The target is a DNA-binding protein from Bacillaceae: MELYKNMEFEMKSSFMPNLTNSERLKILEVTQGSIVIKMDNSNYRGVFPRDSFQYWIKKGSLVYIDDHKEKTS

The starting binder is a 120-residue nanobody: QVQLQESGGGLVQPGGSLRLSCAASGFTFSSNPMNWVRQAPEKGLEWVSAINSSGSDIYYKDSVKGRFTVSRDNAKNTLYLQMNSLKPEDAAQYYCAKYREEGGYIYLYRGQGTQVTVSS

The predicted pose of the binder on its target:
Amino acid sequence: MELYKNMEFEMKSSFMPNLTNSERLKILEVTQGSIVIKMDNSNYRGVFPRDSFQYWIKKGSLVYIDDHKEKTS
Amino acid sequence: QVQLQESGGGLVQPGGSLRLSCAASGFTFSSNPMNWVRQAPEKGLEWVSAINSSGSDIYYKDSVKGRFTVSRDNAKNTLYLQMNSLKPEDAAQYYCAKYREEGGYIYLYRGQGTQVTVSS
Repeated sequence: MELYKNMEFEMKSSFMPNLTNSERLKILEVTQGSIVIKMDNSNYRGVFPRDSFQYWIKKGSLVYIDDHKEKTS
Repeated sequence: QVQLQESGGGLVQPGGSLRLSCAASGFTFSSNPMNWVRQAPEKGLEWVSAINSSGSDIYYKDSVKGRFTVSRDNAKNTLYLQMNSLKPEDAAQYYCAKYREEGGYIYLYRGQGTQVTVSS
């Protein structure tokens, strides 16, 4: 899956880096080697290797939330 | 003070095996999920494997699945990585790691690492 800024994901219980009891994360930055995210239950940021982020998506530990439909802010 | 000390690296031929160990102290090891990560020259940090606190949930990077086995001994505060069928692309500094929060940031806290070299 191609990754870009502002994508949001639901974090399942199998997503081990969730130290904040958050349910969602948002991509803040995509670099060549890493993904920077923000968790929704705090101001915490996380920095993950890009390959590990892709793996967690593939395994269903991170589930993409498609925001292209009607969304109120 | 969290301490993680990796050992067991070395030089091995392709197809060979190594067993890495990580001695942990300064935190409740049995309550913390653990990770193996690695870093090769010209590469960023690469995630390899994860294991939950009890050892009941285990995850691998696809390229090592079937060759590497992560395990933990909570009574000895030790994390292990059994590496079989090693390939040149597995050569890296290997770290055991836990996620740590500090100053509003969640990041991987790693030990000093142990070098794995695979020579033809």

The site on the target spans loops (M16 to T20, N43 and Y44), strands (M39 and R45 to P49) and a helical stretch (D51, S52, Y55, W56, K58 and K59). Residues are numbered sequentially along each chain, without an antibody numbering scheme. All structures and changes in binding described here are computed, and none is measured. The starting nanobody has no reliably modelled position on the target. It is the first incumbent, the running best from which each variant is made and against which it is judged.

## Variant 1: Y99F + I106V

Y99F + I106V, both in the binder's CDR3 loop, gives a poorer predicted binder. One swap removes a hydroxyl and the other shortens a branched side chain. Neither design docks convincingly, so contacts cannot explain the loss.

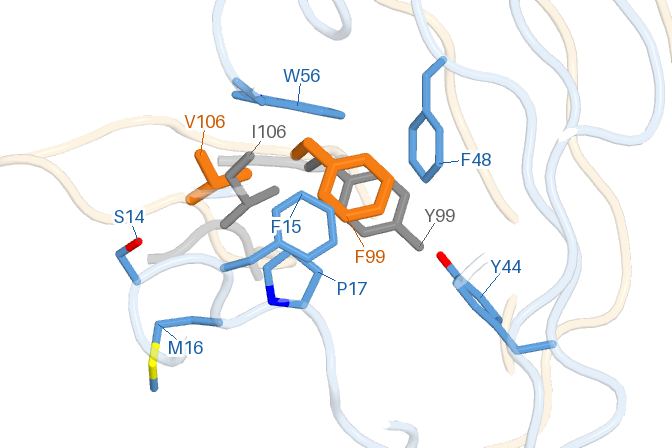
Y99F + I106V near target P17, Y44, F48 and W56, with the old binder overlaid on the new pose, old side chains gray, new ones orange and target residues blue. In every panel, a dashed line is a polar contact in that particular model; the text follows the consensus of the predictions, so the two can differ.

## Variant 2: I58R + I106L

I58R + I106L is expected to reduce affinity. It adds a positive charge to CDR2 and reshapes a hydrophobic side chain in CDR3. There is still no dependable complex to interpret, and the starting design stays.

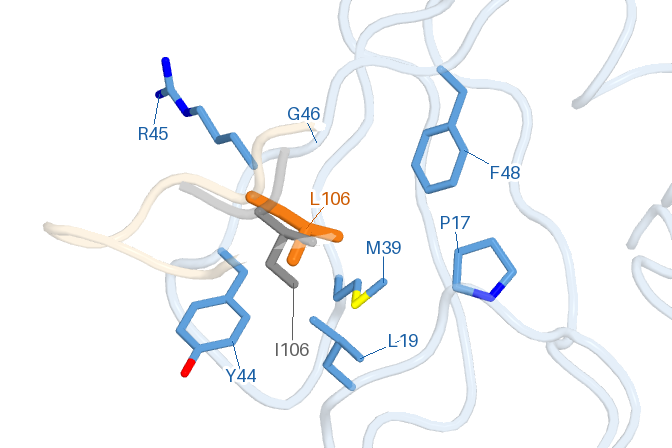
I106L with target L19, M39, Y44 and F48.

## Variant 3: Y105L

With Y105L in CDR3, predicted binding is improved, and this variant becomes the incumbent. The nanobody now takes up a defined position, with L105 against target R45 and G46. Glycine leaves the strand backbone accessible, and leucine may fit over it more easily than a bulky tyrosine ring.

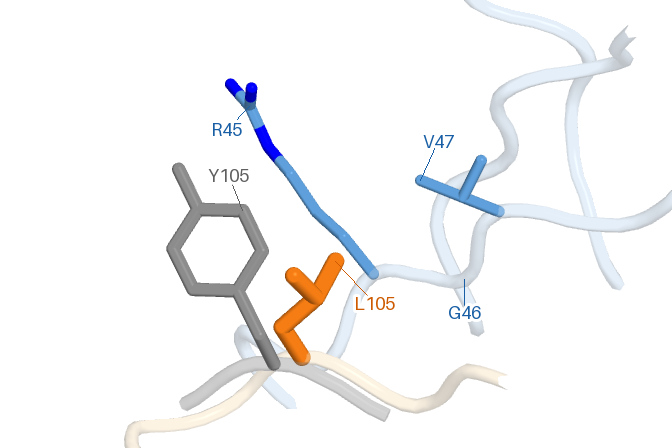
Y105L with target R45, G46 and V47.

## Variant 4: I106L

I106L alone is predicted to destabilize the complex severely. In the incumbent, binder I106 nestles among target L19, M39, Y44 and F48, while its backbone hydrogen-bonds to those of target R45 and V47. With leucine, the docking becomes uncertain. Both residues are hydrophobic and of equal size, so the likely problem is shape within this version of the loop.

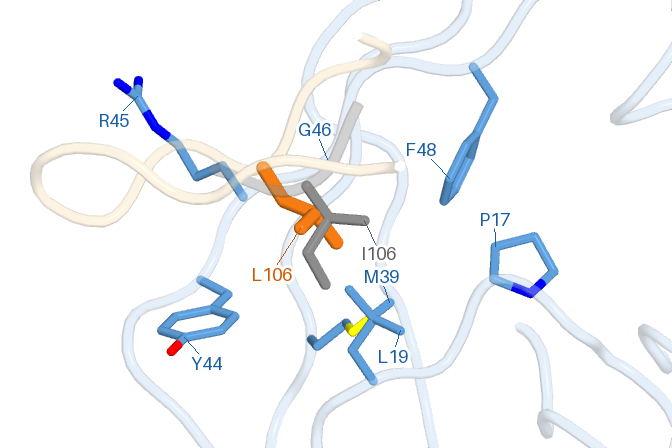
I106L with target L19, M39, Y44, R45 and F48.

## Variant 5: R100I + E101L

R100I + E101L in CDR3 makes a far better predicted binder and is carried forward. Binder position 100 only grazes target L19 before and after, and L101 lies against target Y44 as E101 did. Nearby, binder I106 loses its packing with target M39 and Y44.

Nonpolar side chains plausibly suit these leucine and tyrosine neighbors better than charged ones, which are costly to withdraw from water. The gain cannot be assigned to either swap alone.

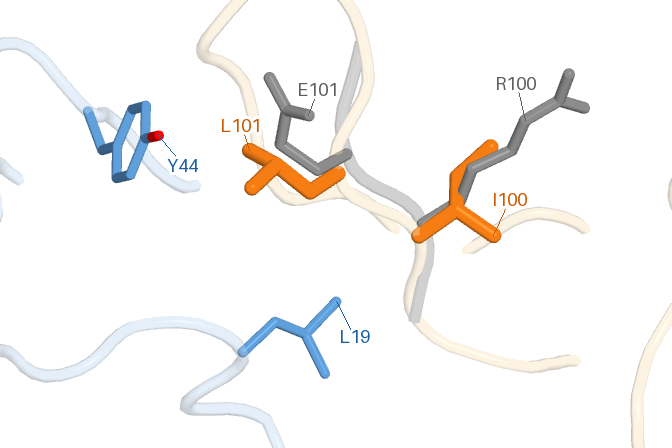
R100I + E101L with target L19 and Y44.

## Variant 6: S54D

S54D leaves predicted binding essentially unchanged and is not kept. Neither serine nor aspartate at this CDR2 position makes lasting contact with the target, so the added charge probably just meets water.

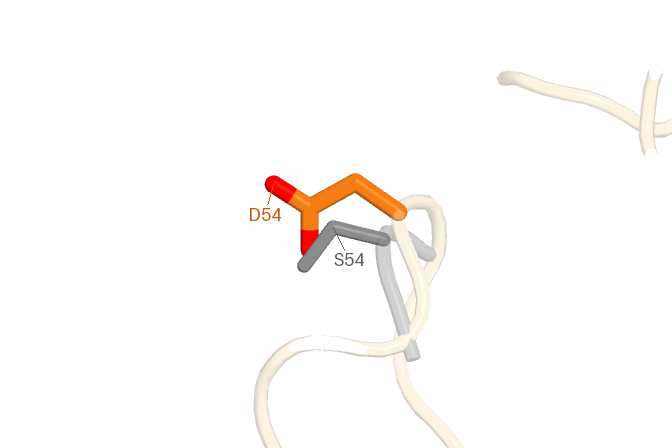
S54D, with no target residue near enough to draw.

## Variant 7: Y99R + G104Y

Y99R + G104Y is predicted to weaken binding greatly. In the incumbent, Y99 rests on target P17 and F48, and G104 forms a backbone hydrogen bond with target R45. The variant cannot be placed reliably. A charge on that nonpolar patch could be responsible, as could a large ring where the loop had a flexible glycine.

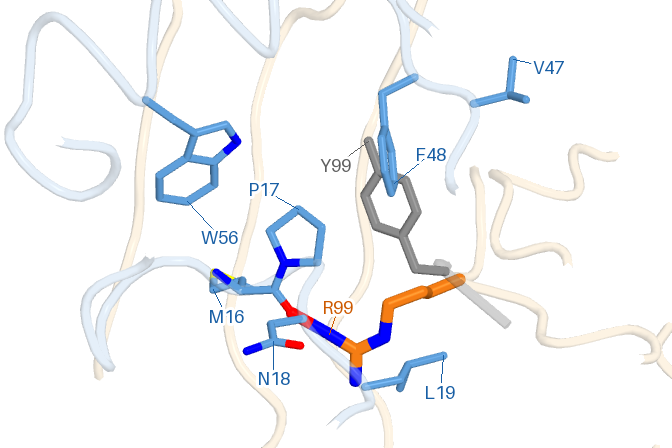
Y99R with target P17, L19, F48 and W56.

## Variant 8: N52G

N52G in CDR2 is expected to have little effect on affinity, and the incumbent stays. This binder position merely brushes target M16 with either residue, which suggests that the asparagine side chain contributes little.

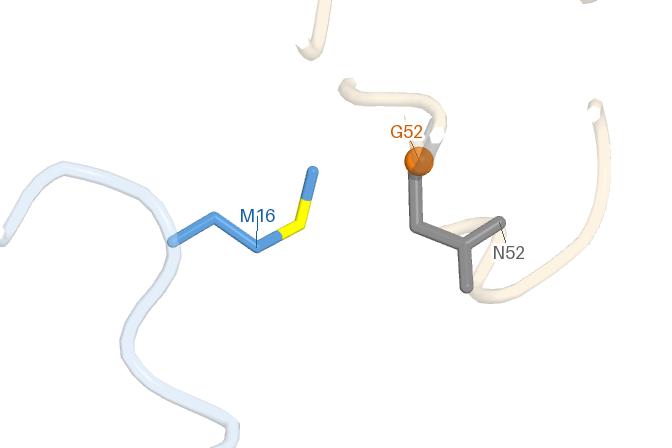
N52G with target M16.

## Variant 9: I100P

Predicted binding is sharply reduced by I100P. Binder I100 hardly reaches target L19, yet with proline the whole docking arrangement becomes doubtful. So slight a contact is unlikely to explain this. Proline restricts the backbone and removes its amide hydrogen, which may distort CDR3.

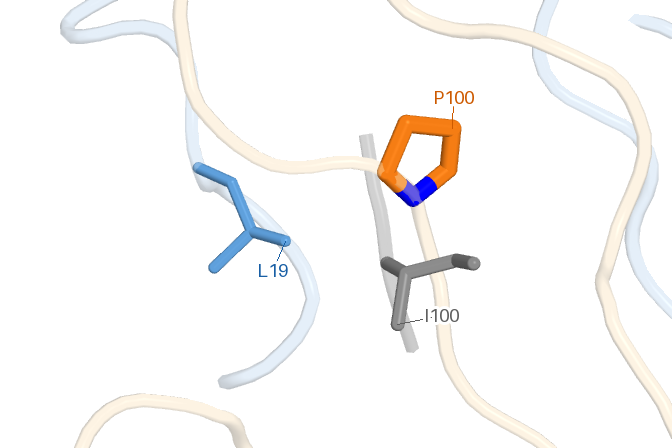
I100P with target L19.

## Variant 10: G104N

G104N gives about as good a predicted binder as the incumbent, so glycine is retained. The asparagine preserves the backbone hydrogen bond to target R45 and adds packing against target N43 and Y44. The position evidently has room for a side chain, but the extra contact brings no computed benefit.

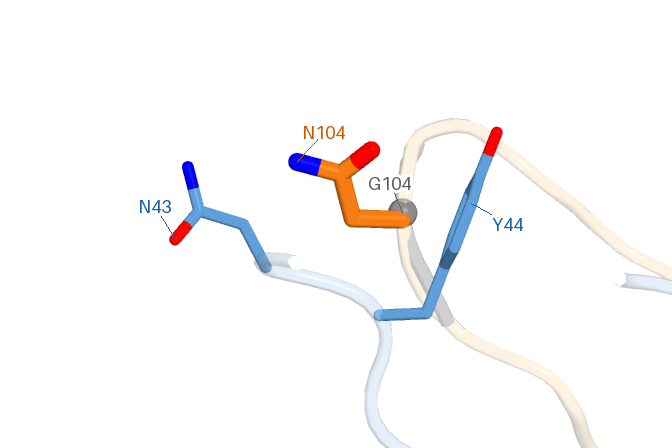
G104N with target N43 and Y44.

## Variant 11: Y99F + L101E

Y99F + L101E is expected to reduce affinity substantially. Binder F99 keeps the tyrosine's contacts with target P17 and F48 and adds W56, while E101 still meets target Y44. Elsewhere, binder I106 regains target M39 and Y44, and binder L105 loses target G46.

Returning a charge to the surface of target Y44 is a plausible cost, consistent with variant 5. However, the hydroxyl of binder Y99 disappears at the same time, and its effect cannot be separated.

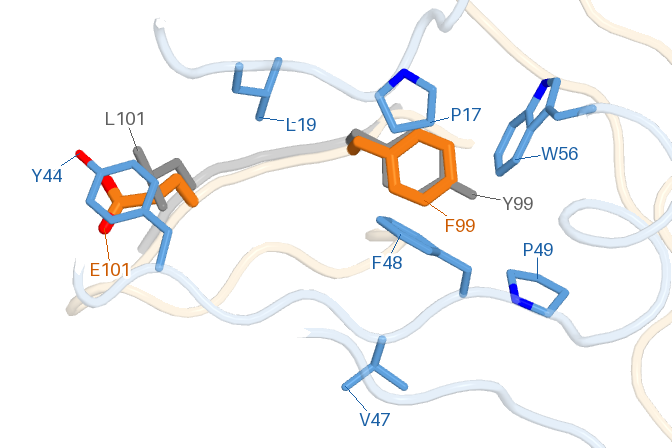
Y99F + L101E with target P17, Y44, F48 and W56.

## Variant 12: I106T + Y107F

I106T + Y107F yields a much poorer predicted binder, with no trustworthy placement on the target. In the incumbent, I106 sits against target L19 and F48 and pairs with the strand backbone, whereas Y107 only skims target V47. A smaller, polar threonine in that hydrophobic spot is a reasonable suspect, though losing the tyrosine hydroxyl may also matter.

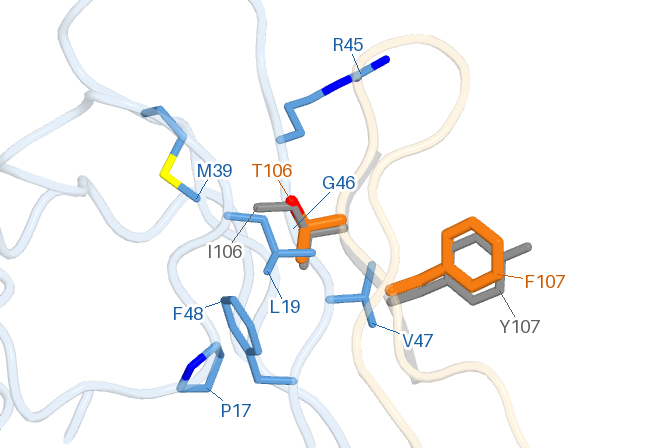
I106T + Y107F with target L19, V47 and F48.

## Variant 13: I106L

I106L on the current incumbent is predicted to strengthen binding greatly, and it is adopted. Like isoleucine, leucine contacts target L19 and F48 and makes backbone hydrogen bonds with target R45 and V47, so the partners alone do not explain the gain. Leucine branches farther from the backbone and may fit the same surface more comfortably.

This very swap was strongly unfavorable in variant 4, and the only difference in background is R100I + E101L. That pair shifted the contacts of binder position 106, and perhaps changed which shape fits there.

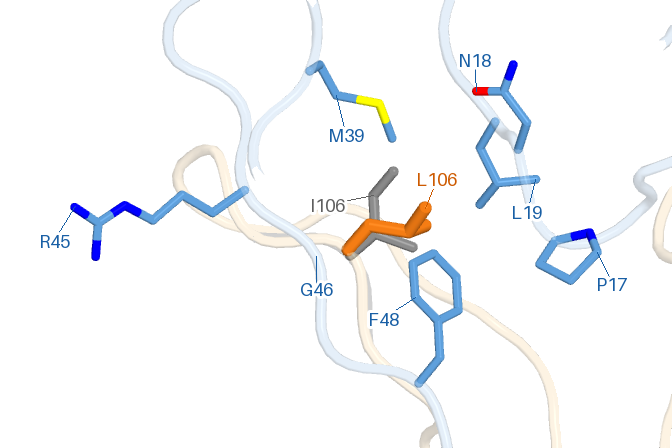
I106L with target L19, M39, R45 and F48.

## Variant 14: Y59V

Y59V in CDR2 is predicted to destabilize the complex. Binder Y59 spans target M16 and the helix residues Y55, W56 and K59. Valine keeps the helix contacts but loses M16, presumably because it is too short. Binder N52 and D57 now press against target M16, and D57 gains a salt bridge with target K59, but these do not make up the difference.

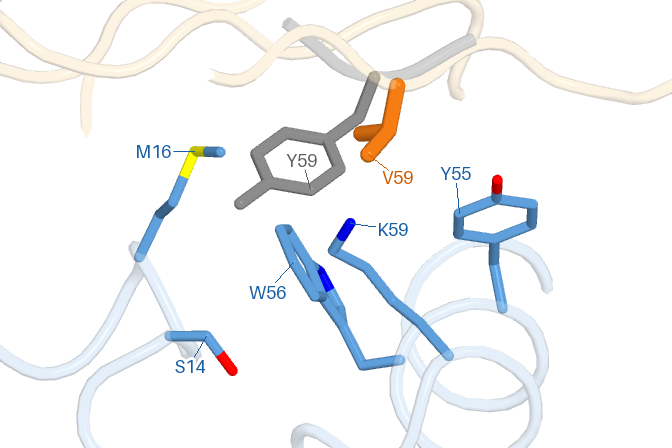
Y59V with target M16, Y55, W56 and K59.

## Variant 15: Y59M

Y59M also leaves predicted binding reduced. The contacts change just as with valine: binder position 59 loses target M16, while binder N52 and D57 make the same new interactions. Since a longer, flexible hydrophobe cannot replace tyrosine either, the broad aromatic ring may be what counts.

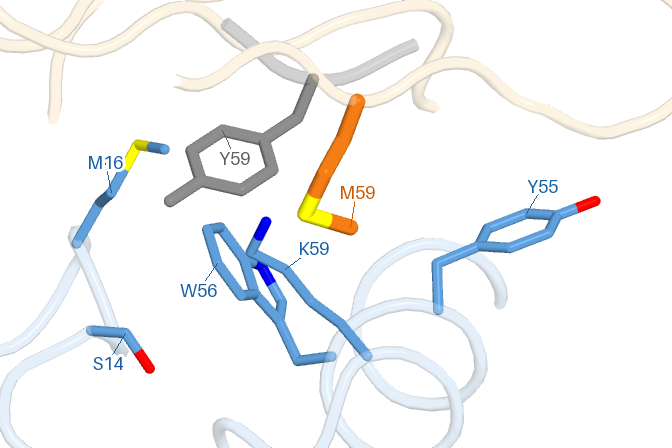
Y59M with target M16, Y55, W56 and K59.

## Variant 16: A50S + L108T

A50S + L108T is predicted to weaken binding drastically. In the incumbent, A50 in CDR2 lightly touches target M16 and W56, and L108 in CDR3 leans on target P49. The variant has no dependable docking. Both swaps put hydroxyls where the binder faced nonpolar groups, and either could be costly.

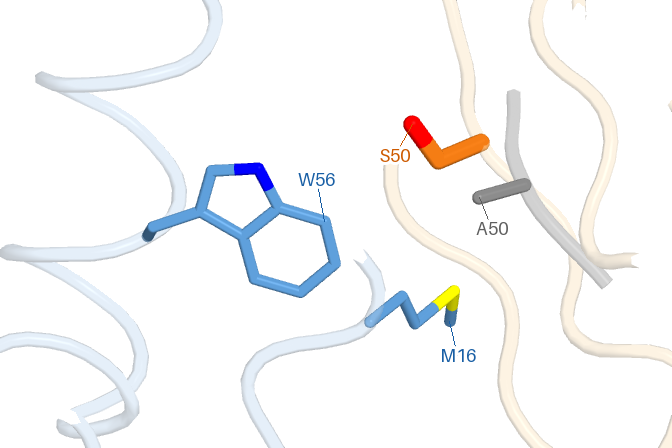
A50S with target M16 and W56.

## Variant 17: L106V

L106V makes a far poorer predicted binder, so leucine stays. Valine preserves the backbone hydrogen bonds to target R45 and V47 and the contact with L19, but trades target F48 for M39. The shorter side chain apparently cannot reach the aromatic ring, and strand pairing does not compensate.

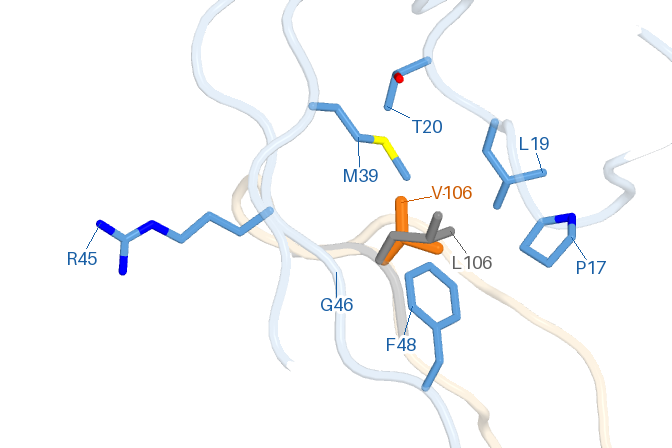
L106V with target L19, M39, R45 and F48.

## The final design

The best design is variant 13, which carries R100I + E101L + Y105L + I106L: QVQLQESGGGLVQPGGSLRLSCAASGFTFSSNPMNWVRQAPEKGLEWVSAINSSGSDIYYKDSVKGRFTVSRDNAKNTLYLQMNSLKPEDAAQYYCAKYILEGGLLYLYRGQGTQVTVSS

It is a far better predicted binder than the start, and its interface is modelled with confidence.

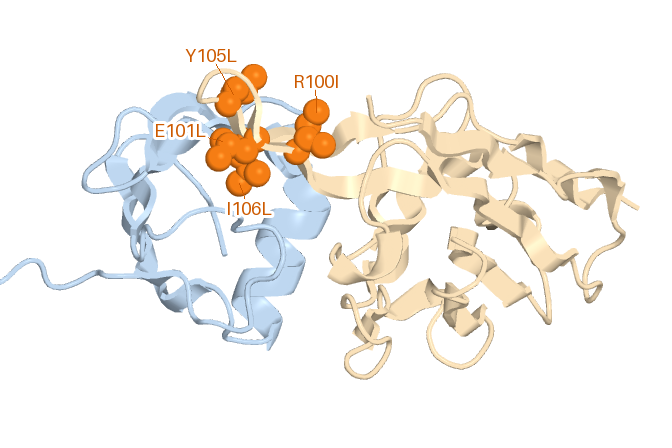
The final complex, with the target pale blue, the binder pale orange and side chains that differ from the start as orange spheres.

## What this target wants

The predictions favor a CDR3 that pairs with the target's strand and covers the surrounding surface with hydrophobic side chains. The backbones of binder G104 and L106 hydrogen-bond to target R45, and that of L106 also to V47. Leucines supply much of the packing: binder L101 on target Y44, L105 on R45 and G46, L106 on L19 and F48, and L108 on P49. Binder Y99 covers target P17, L19 and F48. The preferences at binder positions 99, 101 and 108 are less certain, since they come only from paired swaps.

At the target's helix, the predictions favor tyrosine at binder position 59, where it also reaches target M16, as does binder P33. The framework contributes contacts that no variant tests: binder W47 lies against target S52 and Y55, and binder K61 and D62 form salt bridges with target D51 and K58, respectively.

The computed results argue against proline at binder position 100, tyrosine at 105, a shortened side chain at 106 and, more tentatively, charged or small polar residues facing the nonpolar patches. The swaps tried at binder 52 and 54 make little difference. At binder 106, the predictions favor leucine reaching target F48, but only once I100 and L101 are in place.